The target is a MerR family DNA-binding transcriptional regulator.

Target sequence: MHIGEMTEKSGLSSRTLRHYEDIGLIPATGRTEGGFRVYTDEDFRRLMTIRRMKALSYSTAEMGELLAHLDILEGDFPDAEREEARRNLLALLDDADARREKLARQVERADEFLGILRDRLG

Starting minibinder: MPELSPSQQKALEILKNKIAQFRSLAHKARKKIREAGSPEEVAALVENFLGYAQDFFEKAGELIRRIAQ

Folding the sequences together gives this model.
């Protein structure tokens, strides 16, 4: 797919896509005879993972680390390296759960307040 | 927020349920990733979890705004 279709489907600007290529978050891809960038379905999947991490407020450095761990798991690497990559990805789940727990505490405080009001008005 | 509208009360209940669902999803994803037998399975599990996390935090944000009106 061309860069215009990629920006529409991903919701990312062409400047952002070029930046991610320049810093290595996505691989350099082929171009048409007219010089327009062409992206594969694998490029789109990778970009969606990047967008999801950006929506979770991960930095570009953190995104690069996660993508490197995924590449190690999918590549022909020694078992020790793949096990380390698995452990690092599990740490990402811990971080996401910590963010959820903080939100859960805020909701619990609001719910307790509403319960107090119900008891006094009821 | 002494009196929430019926719509706001419903949004709060939905949010509480989604928080519990995400907790369960995170625990299940961690176990599946730890026990996965192939690297392709791990990659798919991580990508799937990131999608759930994005959906959860986006929806949680919408519900919080609705409650705070």
């Amino acid at each position: 797919m061309h860069i215009g279709e990629m920006t529409e489907k991903s919701g990312l600007s062409s400047r952002t896509l070029r930046h991610y290529e320049d810093i290595g978050l996505i691989p350099a891809t082929g171009r048409t005879e007219g010089g327009f960038r062409v992206y594969t379905d694998e490029d789109f999947r990778r970009l969606m993972t990047i967008r999801r991490m950006k929506a979770l407020s991960y930095s570009t450095a953190e995104m690069g680390e996660l993508l490197a761990h995924l590449d190690i798991l999918e590549g022909d690497f020694p078992d020790a390296e793949r096990e380390e990559a698995r452990r690092n990805l599990l740490a990402l789940l811990d971080d996401a759960d910590a963010r959820r727990e903080k939100l859960a505490r805020q909701v619990e405080r609001a719910d307790e307040f509403l319960g107090i009001l119900r008891d006094r008005l009821g | 927020m002494p009196e929430l509208s019926p719509s706001q009360q419903k949004a709060l209940e939905i949010l509480k349920n989604k928080i519990a669902q995400f907790r369960s999803l995170a625990h299940k994803a961690r176990k599946k990733i730890r026990e996965a037998g192939s690297p392709e399975e791990v990659a798919a599990l991580v990508e799937n979890f990131l999608g759930y996390a994005q959906d959860f935090f986006e929806k949680a944000g919408e519900l919080i705004r609705r409650i705070a009106q």

Every structure and effect described here comes from computational prediction, and none has been measured.

A29I+I33D is likely detrimental to binding relative to the starting design, which remains the baseline. In the binder's first helix, I33 rests against target L90 and L93 and makes a backbone hydrogen bond to R86, while A29 only grazes target L93. The variant cannot be placed reliably on the target. Putting a carboxylate against two leucines is a plausible cause, since burying a charge costs it its water, but A29I may contribute too.

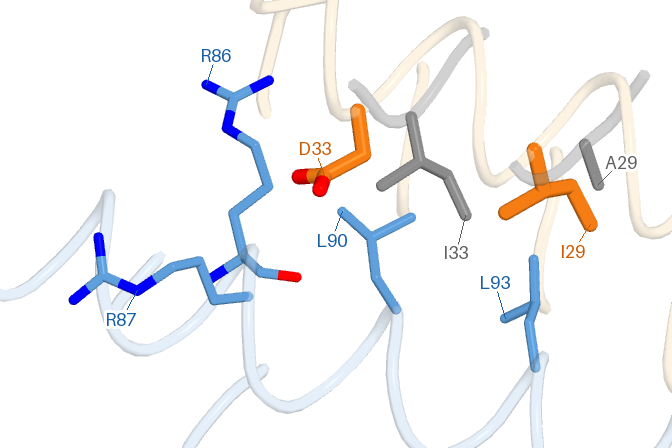
I33D and A29I overlaid on the earlier design's pose near target R86, R87, L90 and L93, with old side chains gray, new ones orange and target residues blue. These views use one predicted model apiece and draw its polar contacts as dashes; a bond that most other predictions lack is treated as absent in the text.

The binder bearing A43R+Q54K is predicted to stick to the target better than the baseline. In the second helix, A43 simply touches target E74. Arginine reaches further, forming salt bridges with target E42 and E74 and lying against L70 and R45, despite the latter's like charge. K54 keeps the glutamine's contacts with target R52 and A55. The new salt bridges look like the explanation, although neither mutation is tested alone. Both enter the baseline.

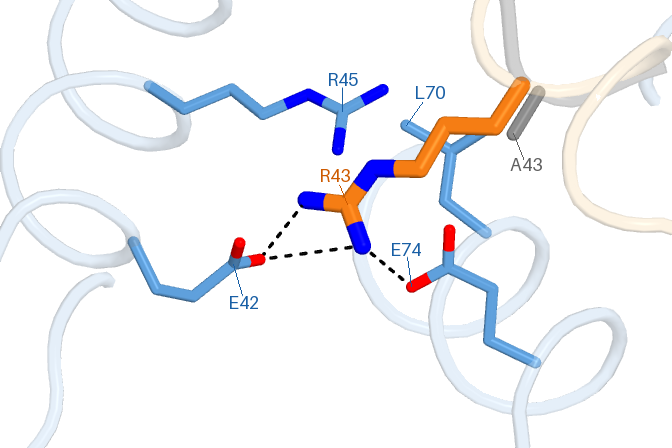
A43R with target E42, R45, L70 and E74.

Following R30A+A36G, predicted binding is essentially unaltered, and the baseline stays. A30 gives up the arginine's salt bridge to target D94 and most of its contact with L90. The backbone hydrogen bond to target R86 shifts from binder loop position 36 to G37, and binder E40 gains a salt bridge to target R45. Either the lost contacts matter little or the new ones compensate.

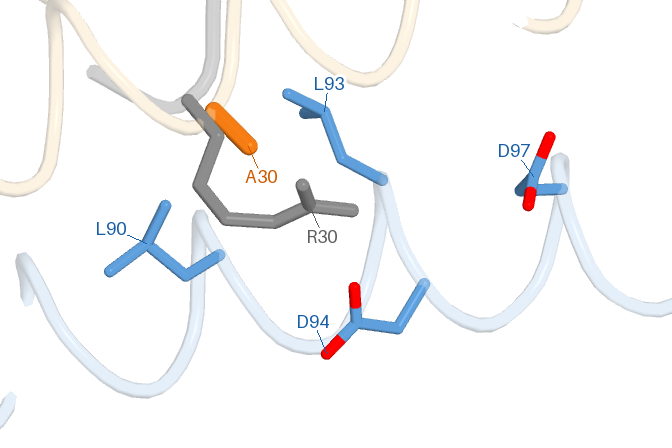
R30A with target L90, L93, D94 and D97.

Q9Y+F22Y hurts modelled binding and is dropped. Y9 gains a hydrogen bond and packing with target R118, which the glutamine hardly reaches. F22 lies against target A96 and R100, but Y22 keeps only R100, and binder I19, I33 and F49 each lose some packing. The added hydroxyl may fit poorly beside a nonpolar patch, though the effects of the two tyrosines cannot be separated.

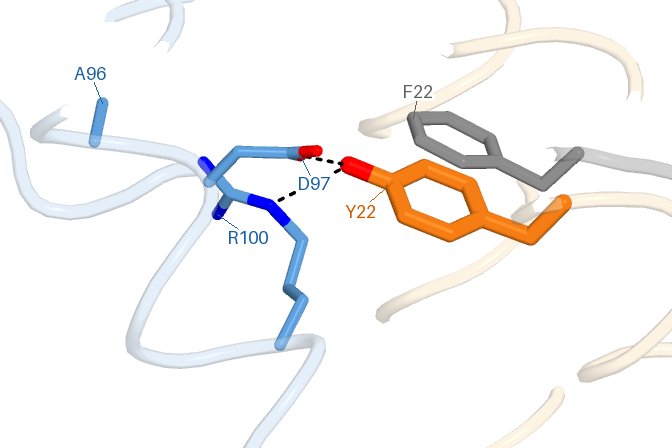
F22Y with target A96, D97 and R100.

Set against the baseline, the E47Q variant is inferior in predicted binding. E47 makes a salt bridge with target R45 and a backbone hydrogen bond with R52, and glutamine trades these for a hydrogen bond to T49. Binder R43 also loses its contacts with target E42 and R45. A small polar contact seems too little compensation for disturbing this network, so E47 stays.

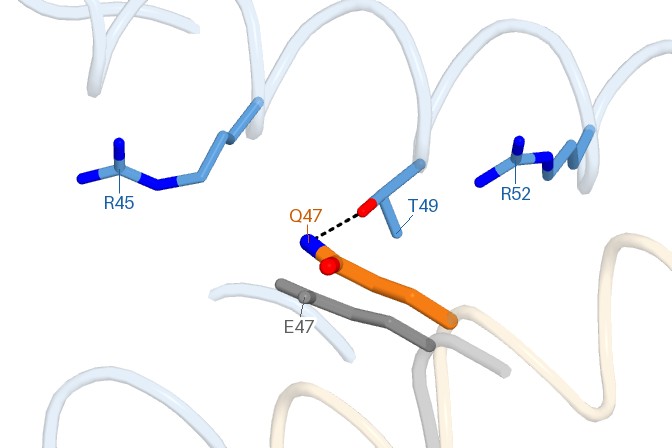
E47Q with target R45, T49 and R52.

R43L+K54R probably makes a far worse binder. Leucine cannot reproduce the salt bridges from R43 to target E42 and E74, whereas K54R preserves the charge beside target R52 and A55. That makes R43L the likelier culprit, but the mutations come together and there is no dependable model of the complex to inspect.

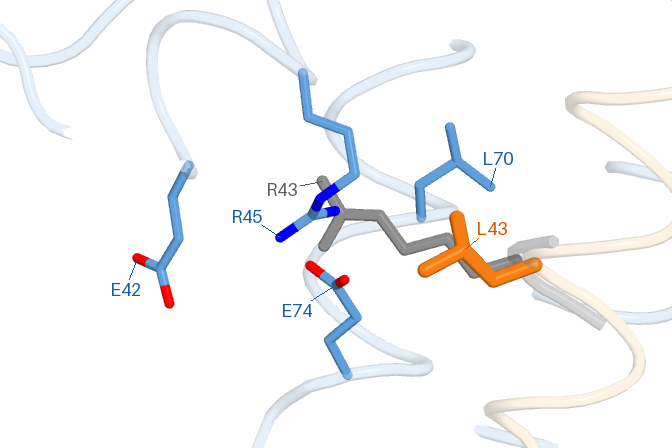
R43L with target E42, R45, L70 and E74.

I19Y+V46L is likely very detrimental to binding compared with the baseline. I19 nestles among target R100, L103, A104 and V107, and V46 meets target L70 and L89. Both replacements are larger and could overfill sites that are already snug. The prediction settles on no clear binding arrangement, so either or both could be responsible.

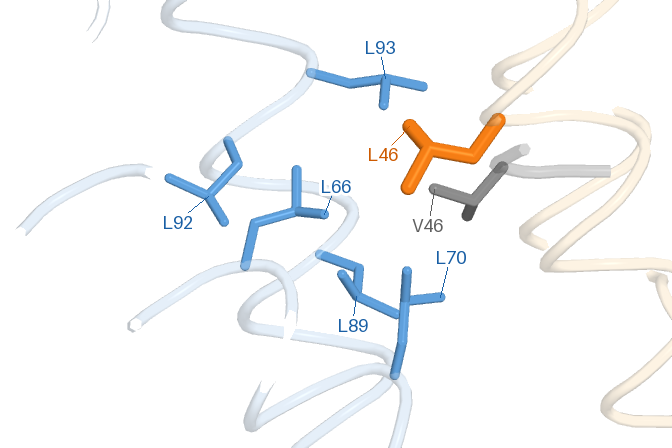
V46L with target L66, L70, L89, L92 and L93.

With I19L+F56P, the binder is expected to hold the target less well than the baseline does. L19 keeps target A104 and V107 but lets go of R100 and L103. F56 also lies against those last two residues, and P56 makes no lasting contact. Thinner packing on this patch may explain the loss, as may proline's tendency to disrupt a helix.

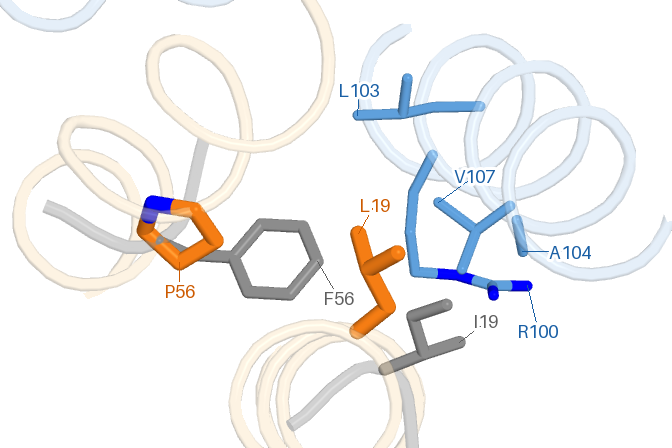
I19L and F56P with target R100, L103, A104 and V107.

After F57I alone, computed binding is sharply reduced. The binder's phenyl ring spans target L56, R99 and R100, and with isoleucine no convincing complex emerges. Arginine side chains offer a good deal of surface for a ring to rest on. Hydrophobicity alone appears insufficient here, presumably because a shorter, branched side chain lacks the ring's reach and flat face.

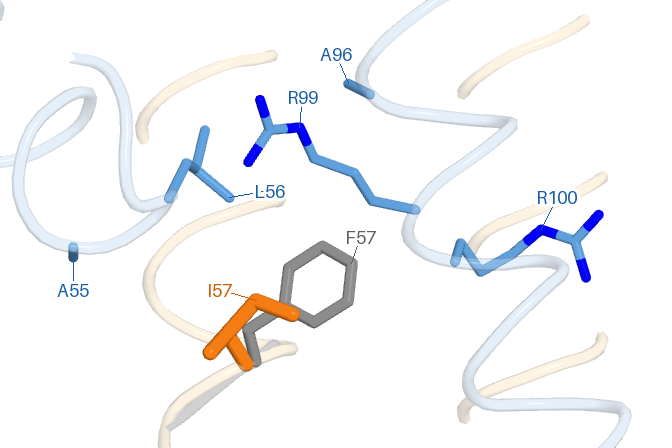
F57I with target A55, L56, A96, R99 and R100.

A29L+E47R badly hurts predicted binding. A29 has only a glancing contact with target L93, while E47 pairs with target R45. Reversing that charge would put an arginine near target R45 and R52 and the binder's own R43, so repulsion is a reasonable guess. The variant has no trustworthy bound structure, however, and A29L cannot be excluded.

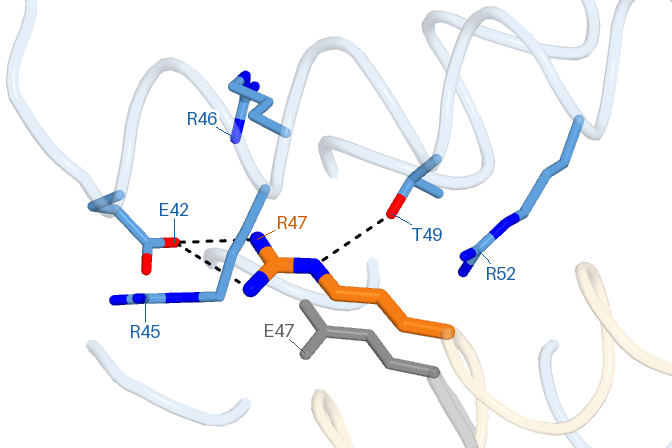
E47R with target E42, R45, R46, T49 and R52.

The A26R variant comes out below the baseline in modelled binding. A26 scarcely reaches target L93 and D97, whereas arginine presses against both and forms salt bridges with target D94 and D97. These apparently favorable contacts do not explain the result. Perhaps partly burying a charge next to the binder's own R30 costs more than the salt bridges return.

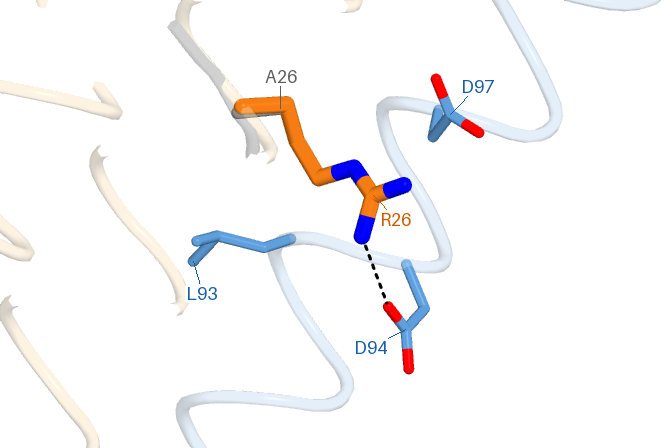
A26R with target L93, D94 and D97.

A26L gives what is predicted to be a far better binder, and it joins A43R+Q54K in the baseline. Where alanine falls short, leucine fits against target L93, A96 and D97. Binder F49 also picks up target L92, though binder F56 and F57 lose target R100. Since arginine reaches this surface too, the benefit seems to come from filling the gap with a nonpolar side chain of suitable size.

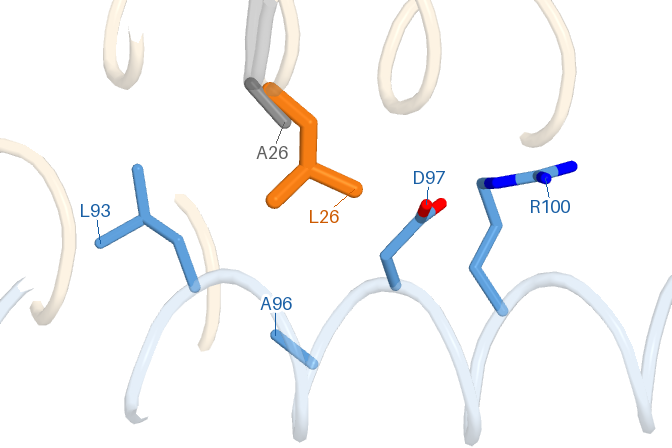
A26L with target L93, A96, D97 and R100.

E47Y is likely neutral for binding relative to the new baseline and is not kept. Tyrosine loses the salt bridge to target R45 but retains the backbone hydrogen bond to R52 and lies along M48, T49 and R52. Binder R43 gains a salt bridge to target D71. The E47 salt bridge thus appears replaceable when enough other contacts are supplied, which glutamine seemingly fails to do.

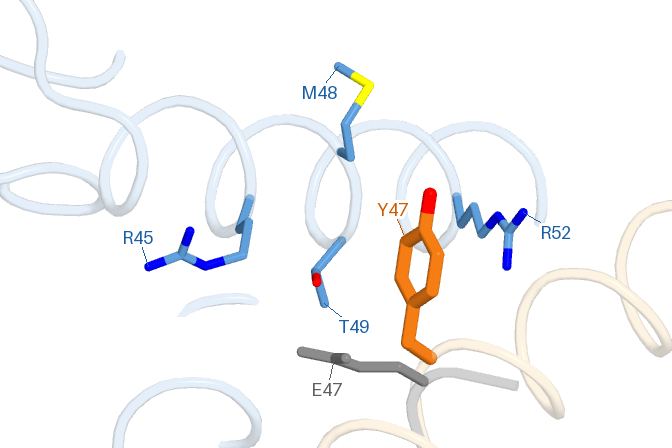
E47Y with target R45, M48, T49 and R52.

The binder carrying L50F is predicted to stick far less well than the baseline. L50 sits against target R52, M53 and L92. The ring keeps M53 but otherwise moves to target L56, Y58 and L66. Meanwhile, binder E47 loses its salt bridge to target R45 and binder F49 loses target L92. The extra bulk probably finds room only by unsettling its neighbors.

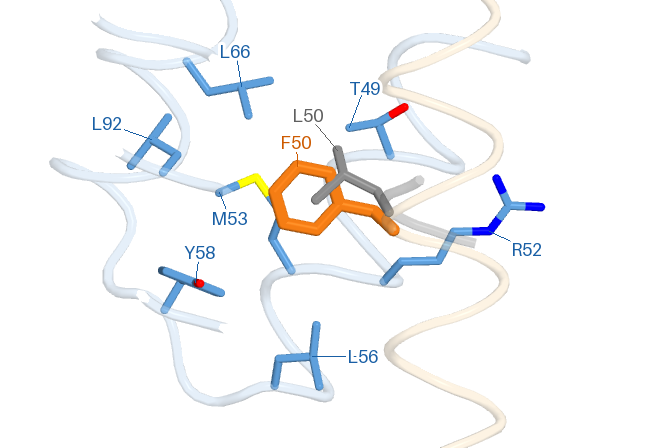
L50F with target T49, R52, M53, L56, Y58, L66 and L92.

Following K16R+F56I, expected binding is greatly reduced. R16 preserves the lysine's salt bridge with target D111 but loses its packing against V107 and D111. I56 only brushes target L103, where the phenylalanine makes solid contact, and binder F49 and L50 both lose target L92. Both mutations look conservative, yet both shed packing, and either could drive the decline.

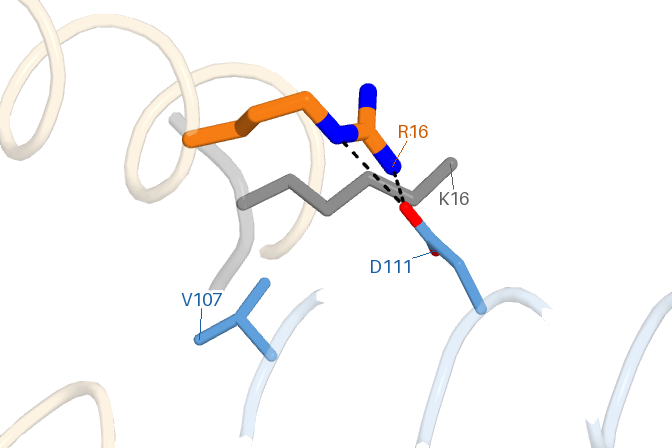
K16R with target V107 and D111.

L50E severely hurts binding in the prediction. It replaces the leucine lodged among target R52, M53 and L92, and the binder no longer docks in a reliable way. Although target R52 might look like a partner for glutamate, the site probably behaves as a hydrophobic pocket. Taken with L50F, this suggests that both size and nonpolar character matter.

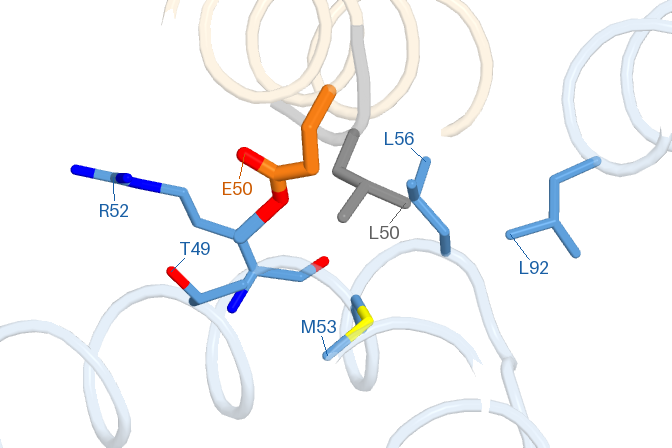
L50E with target T49, R52, M53, L56 and L92.

Compared with the baseline, R30K+A60D is far inferior in computed binding. R30 now bridges to target D94 and D97, while lysine keeps D94 and leans on L90. A60 lightly touches target L103, but D60 finds no stable partner, and binder L15, I19 and L26 each lose packing. The earlier tolerance of R30A points toward the aspartate beside a hydrophobic patch, although that comparison involves another baseline and a second mutation.

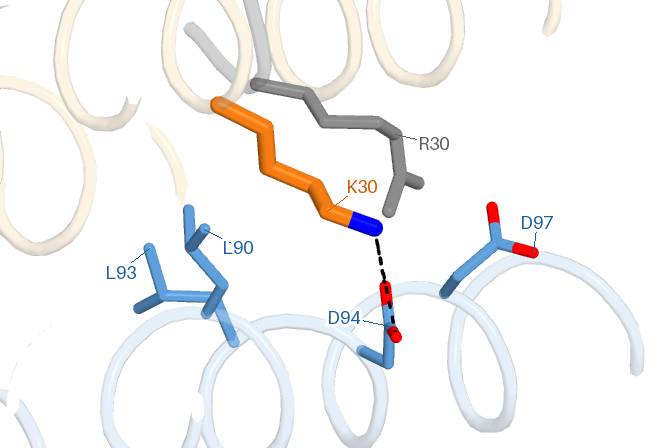
R30K with target L90, L93, D94 and D97.

A29H+L45A probably makes a better binder, according to the prediction, and both mutations are kept. The contacts do not show why. H29 only skims target L93, as alanine does, position 45 has no persistent target contact before or after, and binder F49 actually loses target L92. An effect on how the binder's own helices sit together is possible, but neither mutation can be credited individually.

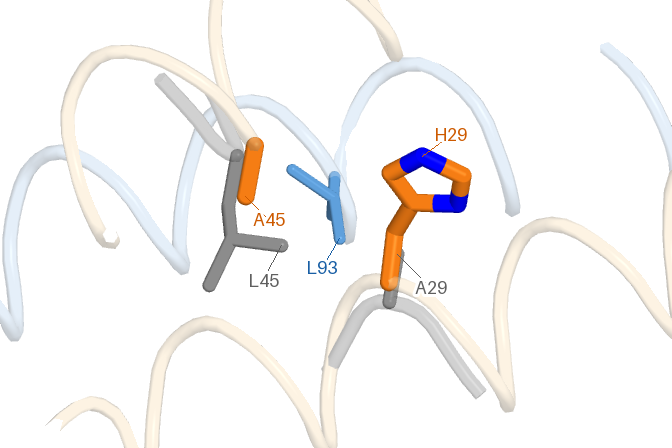
A29H and L45A with target L93.

The best design overall is A26L+A29H+A43R+L45A+Q54K, which has a confidently modelled interface and is predicted to bind far better than the starting design.

Final sequence: MPELSPSQQKALEILKNKIAQFRSLLHKHRKKIREAGSPEEVRAAVENFLGYAKDFFEKAGELIRRIAQ

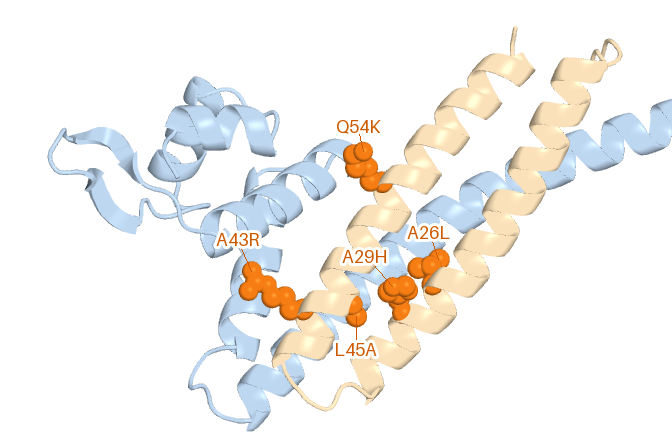
The whole final complex, with the target pale blue, the binder pale orange and side chains that differ from the start as orange spheres.

For this target, the predictions favor two helices presenting a closely fitted hydrophobic face. On the binder, the clearest preferences are leucine at 26 against target L93 and D97, leucine at 50 against target R52, M53 and L92, and phenylalanine at 57 against target L56 and R99. Binder I19, F22, I33, V46 and F56 extend that face and are worth preserving, though the evidence for them comes from paired mutations.

Around this core, the predictions favor complementary charges: arginine at binder 43 for target E42 and E74, and glutamate at 47 for target R45, with tyrosine an about equally good alternative at 47. Binder K16 and R30 pair with target D111 and D94/D97 respectively, although R30 may be dispensable. Binder H29 and A45 are favored as a pair, for unclear reasons.

The predictions argue against charge or extra bulk at binder 50, arginine at 26, isoleucine in place of the ring at 57, and glutamine at 47. Less directly, they disfavor acids at 33 and 60, a positive charge at 47, and proline within the second helix. Additional contacts alone are a poor guide here, so look for nonpolar side chains that fill a gap while leaving the surrounding interface largely intact.